# Mutations in a minibinder against an HTH gntR-type domain-containing protein

The target was a bacterial HTH gntR-type domain-containing protein.

Target sequence: MILGAVDLAYEALKSKILTQEYLPGMQLKELKISKELGLTRTPVREAIIRLEREGLVKTVYNRGAFVTVFSRKEIEDLFEVREALEIKALYLATRRASRDDIDTIETALKQRELLIKTGVATVDFRDAGLDFHLGIIKLSKNERLISTWQTMQSQLSLVRVTSTMIKSRYLKAFEEHKKILALVGNGDFKRAEKLLKRHISFARNNMLSSLSDDSEYHPDAGKIERSPRQAAGNGLANGFI

Starting binder: MMSLRDQVLEVALEVAKRKGFSSFDQLSKEDFAEVARRLKEQGADFSAEEIRKFLRFLYGGKPVEELRKEVR

Predicted structure:
């Protein structure tokens, strides 16, 4: 696979969106982006199309392409499908996952916990938050379920970064991940299901409570805050839920 | 799986570390050419100028110590 200009443009724009440098509702202007990246318009346009397919951008006929703004309904719908897929994957994982599969995820969680507790890593959202949920999804060993869940992964990331979470909730969500994994390893689907549903419900409600803040003035933009009014900074930690 | 962004960042950070630089703004044309050569070996064929503009677009002026936290 040869990586080219489209991949550079895609990664650059996705990063700006997920770091909130490109805010929800912002228009993506192909000529300006082309000039800033030193690329022709074609790879930039193709990158924007790819972002639209992932749900990070919406195209409005004759108006252009805009960073996605999620309504409360869209978030509720997204989390309903997320729950359905993750619960089914959880069931399949309790039946299909090997001990080695479980151990691999468990080791990653323990390493992450140590880094967080010692302050060596503040948090690396790109690998950890949705990584746990994707890990469970992959343990289902159902390729259609995996690919279907992954089509929502970028949207879940965008919702996550637009909300705010304090460090104590982040650490609690991490403890919940460890408990769910242990229950899967013991074949205890019923207890794992109850905990996962609560975990997803809390993440949904936390993100819904943050949406009203995005429509108002945010004097703390760009900082990690306990305020539900701003997703910048601390929003990357929310991916663990 | 490592994203292209993380691939580029990781290689650039390694070059900056070896040179003792605190930001990507200190890298020369030759330093970016080295980043380009290493990325090409990984299947990512970009010019040094493309890499320079990409990194400037995302990380212009930021200290490399902060960027190490973003990669791993």
């Amino acid at each position: 696979m040869i990586l080219g200009a489209v991949d550079l443009a895609y990664e650059a724009l996705k990063s700006k969106i997920l770091t909130q440098e490109y805010l929800p509702g912002m228009q993506l202007k192909e000529l300006k982006i082309s000039k800033e990246l030193g690329l022709t318009r074609t790879p930039v346009r193709e990158a924007i199309i790819r972002l639209e397919r992932e749900g990070l951008v919406k195209t409005v006929y004759n108006r252009g392409a805009f960073v996605t703004v999620f309504s409360r309904k869209e978030i509720e719908d997204l989390f309903e499908v997320r729950e359905a897929l993750e619960i089914k994957a959880l069931y399949l994982a309790t039946r299909r996952a090997s001990r080695d599969d479980i151990d691999t995820i468990e080791t990653a969680l323990k390493q992450r916990e140590l880094l967080i507790k010692t302050g060596v890593a503040t948090v690396d959202f790109r690998d950890a938050g949705l990584d746990f949920h994707l890990g469970i999804i992959k343990l289902s060993k159902n390729e259609r379920l995996i690919s279907t869940w992954q089509t929502m992964q970028s949207q879940l990331s965008l919702v996550r970064v637009t909300s705010t979470m304090i460090k104590s909730r982040y650490l609690k969500a991490f403890e919940e991940h460890k408990k769910i994994l242990a229950l899967v390893g013991n074949g205890d689907f019923k207890r794992a299901e109850k905990l996962l549903k609560r975990h997803i419900s809390f993440a949904r409600n936390n993100m819904l409570s943050s949406l009203s803040d995005d429509s108002e003035y945010h004097p703390d933009a760009g900082k990690i805050e306990r305020s539900p009014r701003q997703a910048a900074g601390n929003g990357l930690a929310n991916g663990f839920i | 799986m490592m994203s292209l962004r993380d691939q580029v960042l990781e290689v650039a950070l390694e070059v900056a570390k070896r040179k003792g630089f605190s930001s990507f703004d200190q890298l020369s044309k030759e330093d970016f050419a080295e980043v380009a050569r290493r990325l090409k070996e990984q299947g990512a064929d970009f010019s040094a100028e493309e890499i320079r503009k990409f990194l400037r677009f995302l990380y212009g002026g930021k200290p490399v110590e902060e960027l190490r936290k973003e990669v791993r």

All structures and binding changes described here were computed, not measured.

## F46N and K69N

The binder's loop residue Phe46 lay against target Leu3, Gly4 and Leu8, while Lys69 in helix 4 grazed target Thr122 and Val123. The predicted consequence of changing both to asparagine was a loss of binding relative to the starting design. The mutant could not be placed reliably on the target. Removing a hydrophobic contact at position 46 may have contributed, though neither mutation was tested alone.

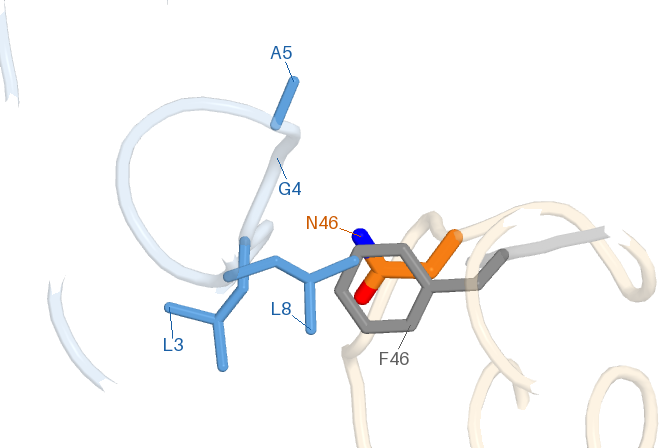
F46N near target Leu3, Gly4 and Leu8, with the old side chain gray, the new one orange and target residues blue. These views use one predicted model apiece and draw its polar contacts as dashes; only those that persist from model to model count as bonds in the text.

## L58Q and R72N

Leu58 in binder helix 3 touched target Ala12, Ser15 and Lys16, and the binder's terminal Arg72 formed a salt bridge with target Asp127. Modeling suggested that, upon these mutations, the binder lost much of its affinity. No dependable pose emerged. Added polarity at a packing site, removal of the salt bridge, or both could have been responsible.

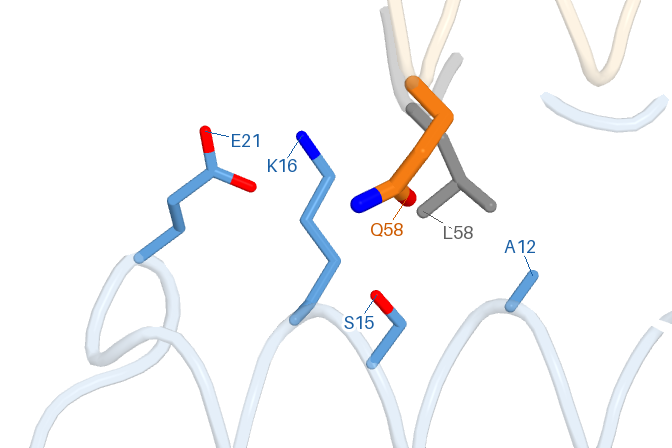
L58Q, overlaid on the earlier pose, beside target Ala12, Ser15 and Lys16.

## F57H and V71H

Phe57 in binder helix 3 sat among target Ala12, Lys16, Glu36 and Leu37, its backbone hydrogen-bonded to that lysine. Val71, in the binder's tail, had no lasting target contact. Given both histidines, the mutant was expected to fall far short of the running best. Its placement was uncertain, but the smaller, more polar ring at the contact position was the likelier cause.

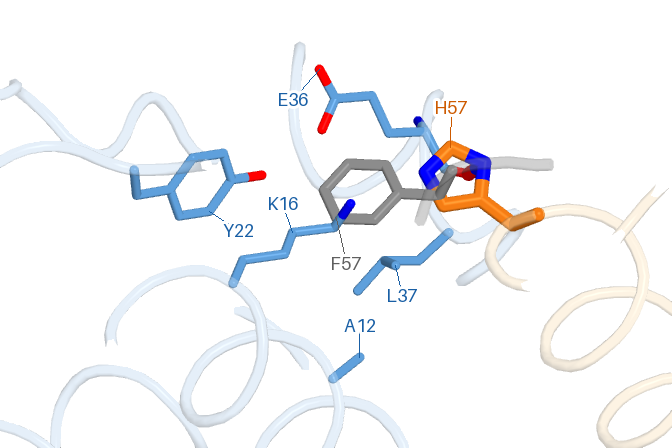
F57H among target Ala12, Lys16, Tyr22, Glu36 and Leu37.

## R5Q

Arg5 in binder helix 1 rested against target Glu11. With glutamine there, predicted binding stayed about level, and the mutation was not kept. Gln5 hydrogen-bonded to target Ser15, which lost its contact with binder Leu58, and binder Asp45 gained a backbone hydrogen bond to target Leu3. These exchanges may have offset one another.

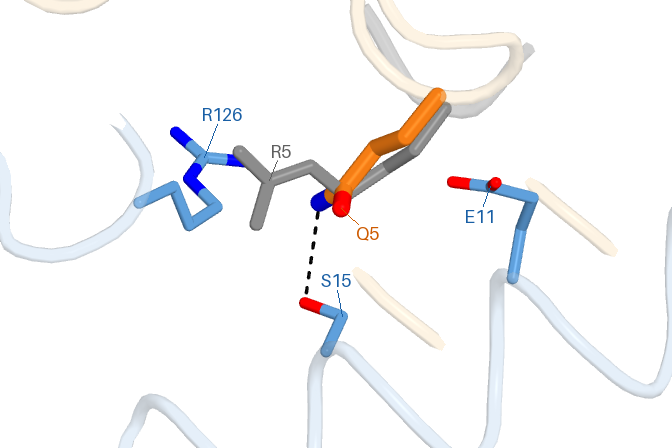
R5Q with target Glu11, Ser15 and Arg126.

## F57L

This mutant replaced only the binder's Phe57, whose ring reached target Ala12, Lys16, Glu36 and Leu37. Introducing leucine was predicted to make binding far weaker. No reliable complex was obtained. Since leucine is also hydrophobic, the ring's size or flat shape probably mattered in this sequence background.

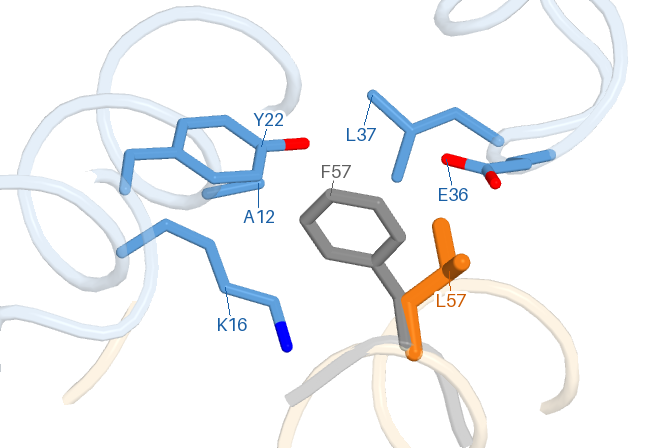
F57L, overlaid on the earlier pose, among target Ala12, Lys16, Glu36 and Leu37.

## F57Y and E70R

Tyrosine added a hydroxyl to the same binder ring between target Lys16 and Leu37, while arginine reversed the charge of binder Glu70, a helix 4 residue without a steady target partner. The computed effect on complex formation was a large loss. The pose was unresolved. The hydroxyl may have been hard to accommodate, although the charge reversal could also have contributed.

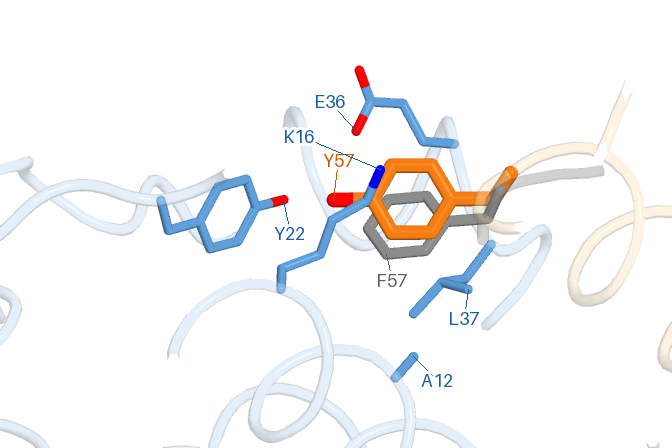
F57Y, overlaid on the earlier pose, near target Lys16, Tyr22, Glu36 and Leu37.

## L4Y and K69H

Leu4 in binder helix 1 contacted target Asp7, Leu8 and Glu11, whereas binder Lys69 only brushed target Thr122 and Val123. Modeling indicated that the double mutant lost affinity. It gave no trustworthy pose, so crowding by the larger Tyr4 remained only one possible explanation.

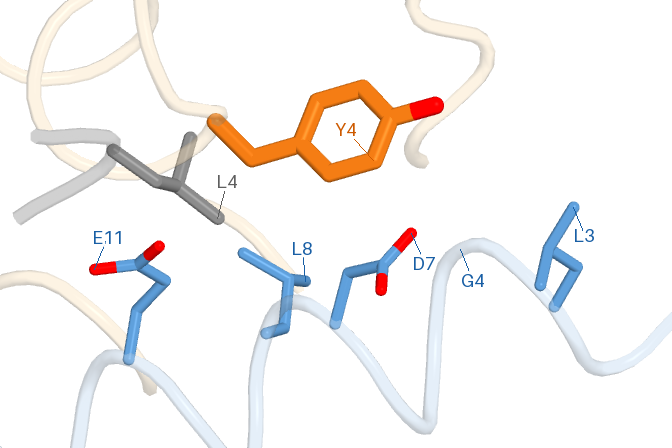
L4Y beside target Asp7, Leu8 and Glu11.

## D6A

Asp6 in binder helix 1 made no consistent contact with the target. Given alanine there, the mutant was expected to surpass the starting design, and it became the running best. Ala6 had no steady contact either, but neighboring Arg5 gained a salt bridge to target Asp124. Removing the negative charge may have freed that arginine, and alanine also tends to stabilize helices.

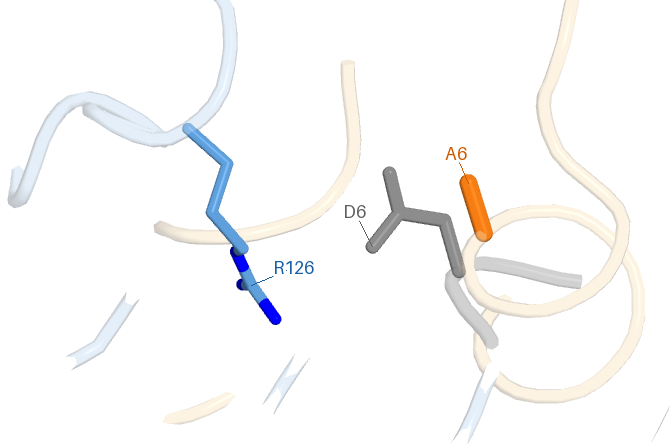
D6A with target Arg126.

## K53G and K69L

In the running best, Lys53 in helix 3 lay against target Leu37 and Gly38, and binder Lys69 against target Val120 and Ala121. With both lysines replaced, predicted binding went up, and the pair was carried forward with D6A. Gly53 only skimmed target Glu36 and Leu37, while Leu69 kept the lysine's partners. Leucine plausibly suited that nonpolar patch better, but its contribution could not be separated from the glycine's.

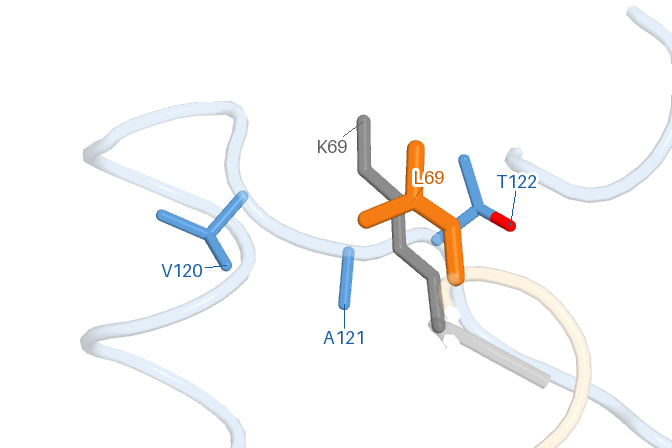
K69L beside target Val120, Ala121 and Thr122.

## F46V and E49K

Binder Phe46 covered target Leu3, Gly4 and Leu8, while Glu49 in binder helix 3 had no regular target partner. Adding these mutations was predicted to tighten binding, and both joined the running best.

Val46 still touched target Gly4 and Leu8, and Lys49 found no steady contact. Binder Gly43 and Asp45 gained backbone-to-backbone hydrogen bonds with target Leu3, and binder Glu50 now met target Leu39. The smaller valine may have let the loop settle against the target's N-terminus, although the charge reversal might also have helped.

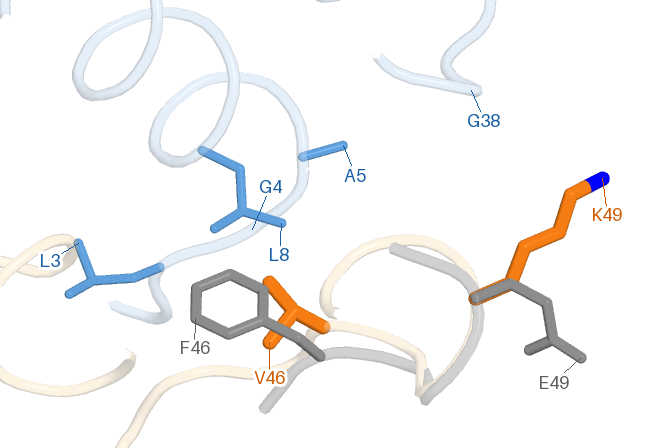
F46V and E49K with target Leu3, Gly4, Leu8 and Gly38.

## S3T and E50S

Ser3, in the binder's opening loop, lightly touched target Glu11, and Glu50 in helix 3 leaned on target Leu39. The modeled consequence of the two mutations was a loss of binding. Thr3 and Ser50 kept the same partners, so the contacts did not explain the decline.

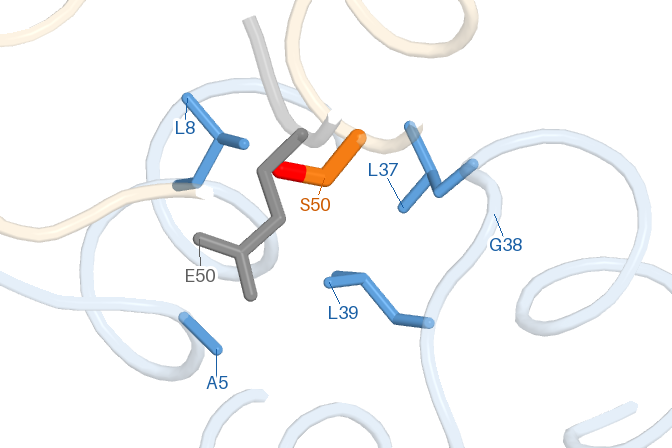
E50S near target Leu37, Gly38 and Leu39.

## F57L on the updated binder

Binder Phe57 still lay among target Ala12, Lys16, Glu36 and Leu37. Modeling suggested that, with leucine in its place, affinity dropped sharply. Leu57 preserved the backbone hydrogen bond and the other packing contacts but no longer reached target Ala12. Poorer filling of the site was a possible cost in this background.

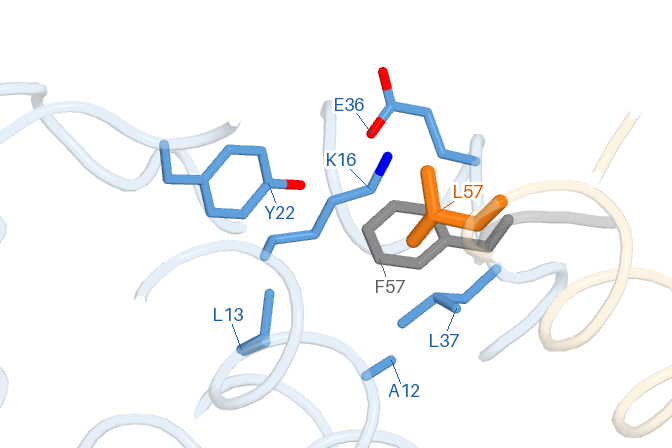
F57L among target Ala12, Lys16, Glu36 and Leu37.

## A6E and F57L

A6E returned a negative charge to a binder position with no steady target contact, and F57L removed the ring beside target Ala12 and Leu37. Given both, the mutant was expected to bind far less well than the running best. No pose could be assigned with confidence. F57L alone had already caused a large predicted loss, leaving the role of Glu6 unclear.

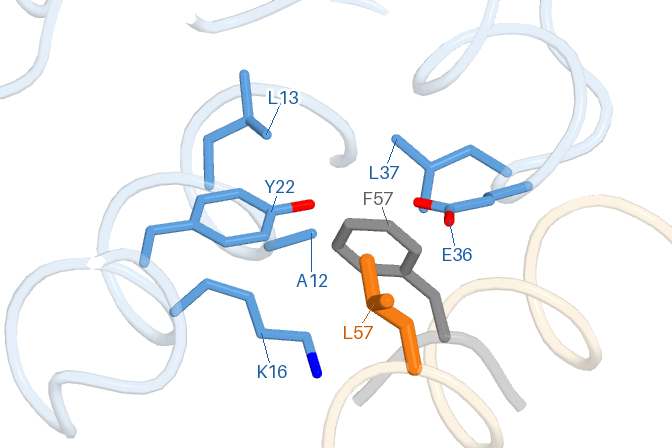
F57L with target Ala12, Leu13, Lys16 and Leu37.

## D45S and V46Y

In the binder's loop, Asp45 shared a backbone hydrogen bond with target Leu3, and Val46 touched target Gly4 and Leu8. With serine and tyrosine there, predicted binding went down.

Tyr46 contacted all three target residues and hydrogen-bonded to the Leu3 backbone, but Ser45 only grazed that leucine and binder Gly43 lost its bond to it. Binder Arg5 also left target Glu11. New salt bridges, from binder Lys62 and Glu70 to target Glu21 and Arg126 respectively, apparently did not compensate. The bulky ring may have displaced the loop, though D45S could have shared the responsibility.

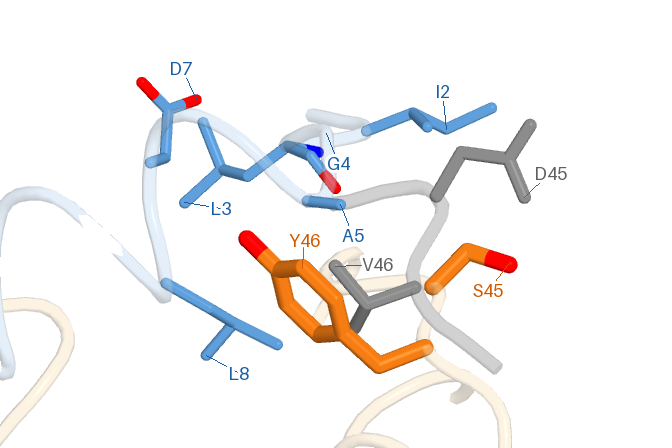
V46Y and D45S beside target Leu3, Gly4 and Leu8.

## E50S

Binder Glu50, which rested on target Leu39, was changed alone. Introducing serine was predicted to weaken binding, so S3T was not needed for a loss. Ser50 still touched that leucine. Its shorter side chain may have offered less packing surface here, but the contacts gave no clear explanation.

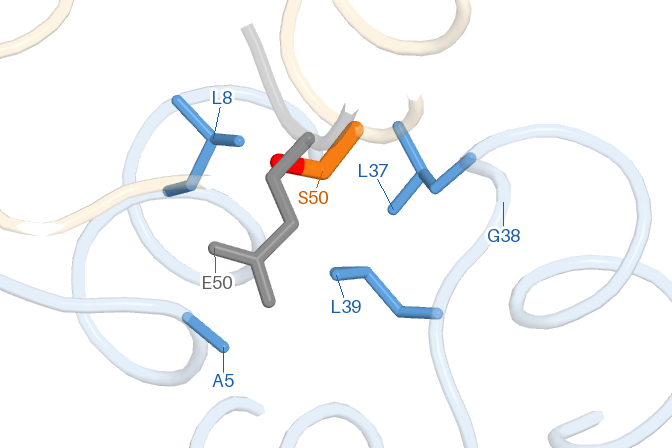
E50S with target Ala5, Leu8 and Leu39.

## E50S and F57L

This mutant changed both binder Glu50, next to target Leu39, and binder Phe57, among target Ala12, Lys16, Glu36 and Leu37. The predicted consequence for complex formation was essentially no difference, and the running best was retained.

Ser50 stayed on target Leu39, Leu57 kept its backbone hydrogen bond but packed only against target Lys16 and Leu37, and binder Lys49 gained contact with target Gly38. Each mutation had been unfavorable alone, so their effects did not add. A shift of helix 3 might have accommodated both smaller side chains, though the contacts did not establish this.

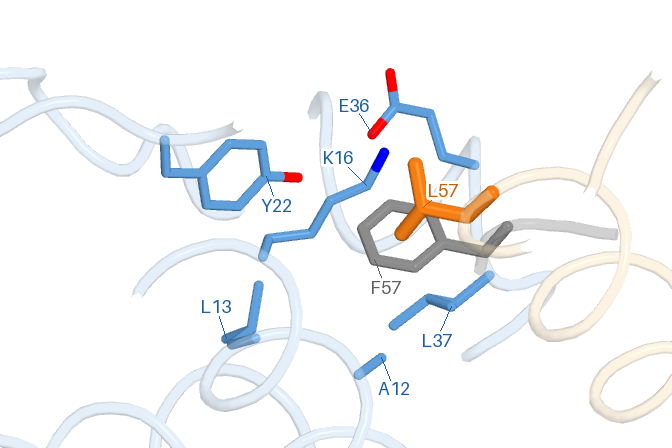
F57L near target Ala12, Lys16, Glu36 and Leu37.

## The final design and the target's preferences

The best design carried D6A, F46V, E49K, K53G and K69L. It was predicted to bind far better than the starting binder, with a confidently modeled interface.

Final binder: MMSLRAQVLEVALEVAKRKGFSSFDQLSKEDFAEVARRLKEQGADVSAKEIRGFLRFLYGGKPVEELRLEVR

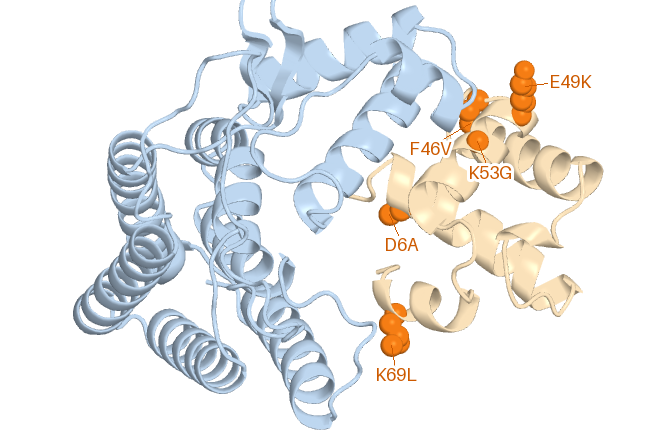
The final complex, with the target pale blue, the binder pale orange and side chains that differ from the start as orange spheres.

The predictions favored a hydrophobic face on binder helix 3, with Phe54 against target Leu8, Glu11 and Ala12, Leu58 against target Ala12, Ser15 and Lys16, and Phe57 reaching from target Ala12 and Lys16 to Glu36 and Leu37. Phe54 was never varied. Glutamate was preferred to serine at binder position 50, beside target Leu39, when Phe57 was present.

Around this core, the favored binder placed Leu4 on target Leu3, Asp7 and Leu8, and Arg5 on target Glu11, although glutamine was tolerated at position 5. Alanine outperformed aspartate at binder position 6 without any steady contact. A compact Val46 accompanied backbone bonds from binder Gly43 and Asp45 to target Leu3, and nonpolar Leu69 met target Val120, but each arrived with a second mutation.

The predictions disfavored mutants with polar residues at binder positions 46, 57 or 58, or tyrosine at position 4, all tested only in pairs. They also argued against shrinking Phe57 to leucine, which was tolerated only alongside E50S and brought no gain even then.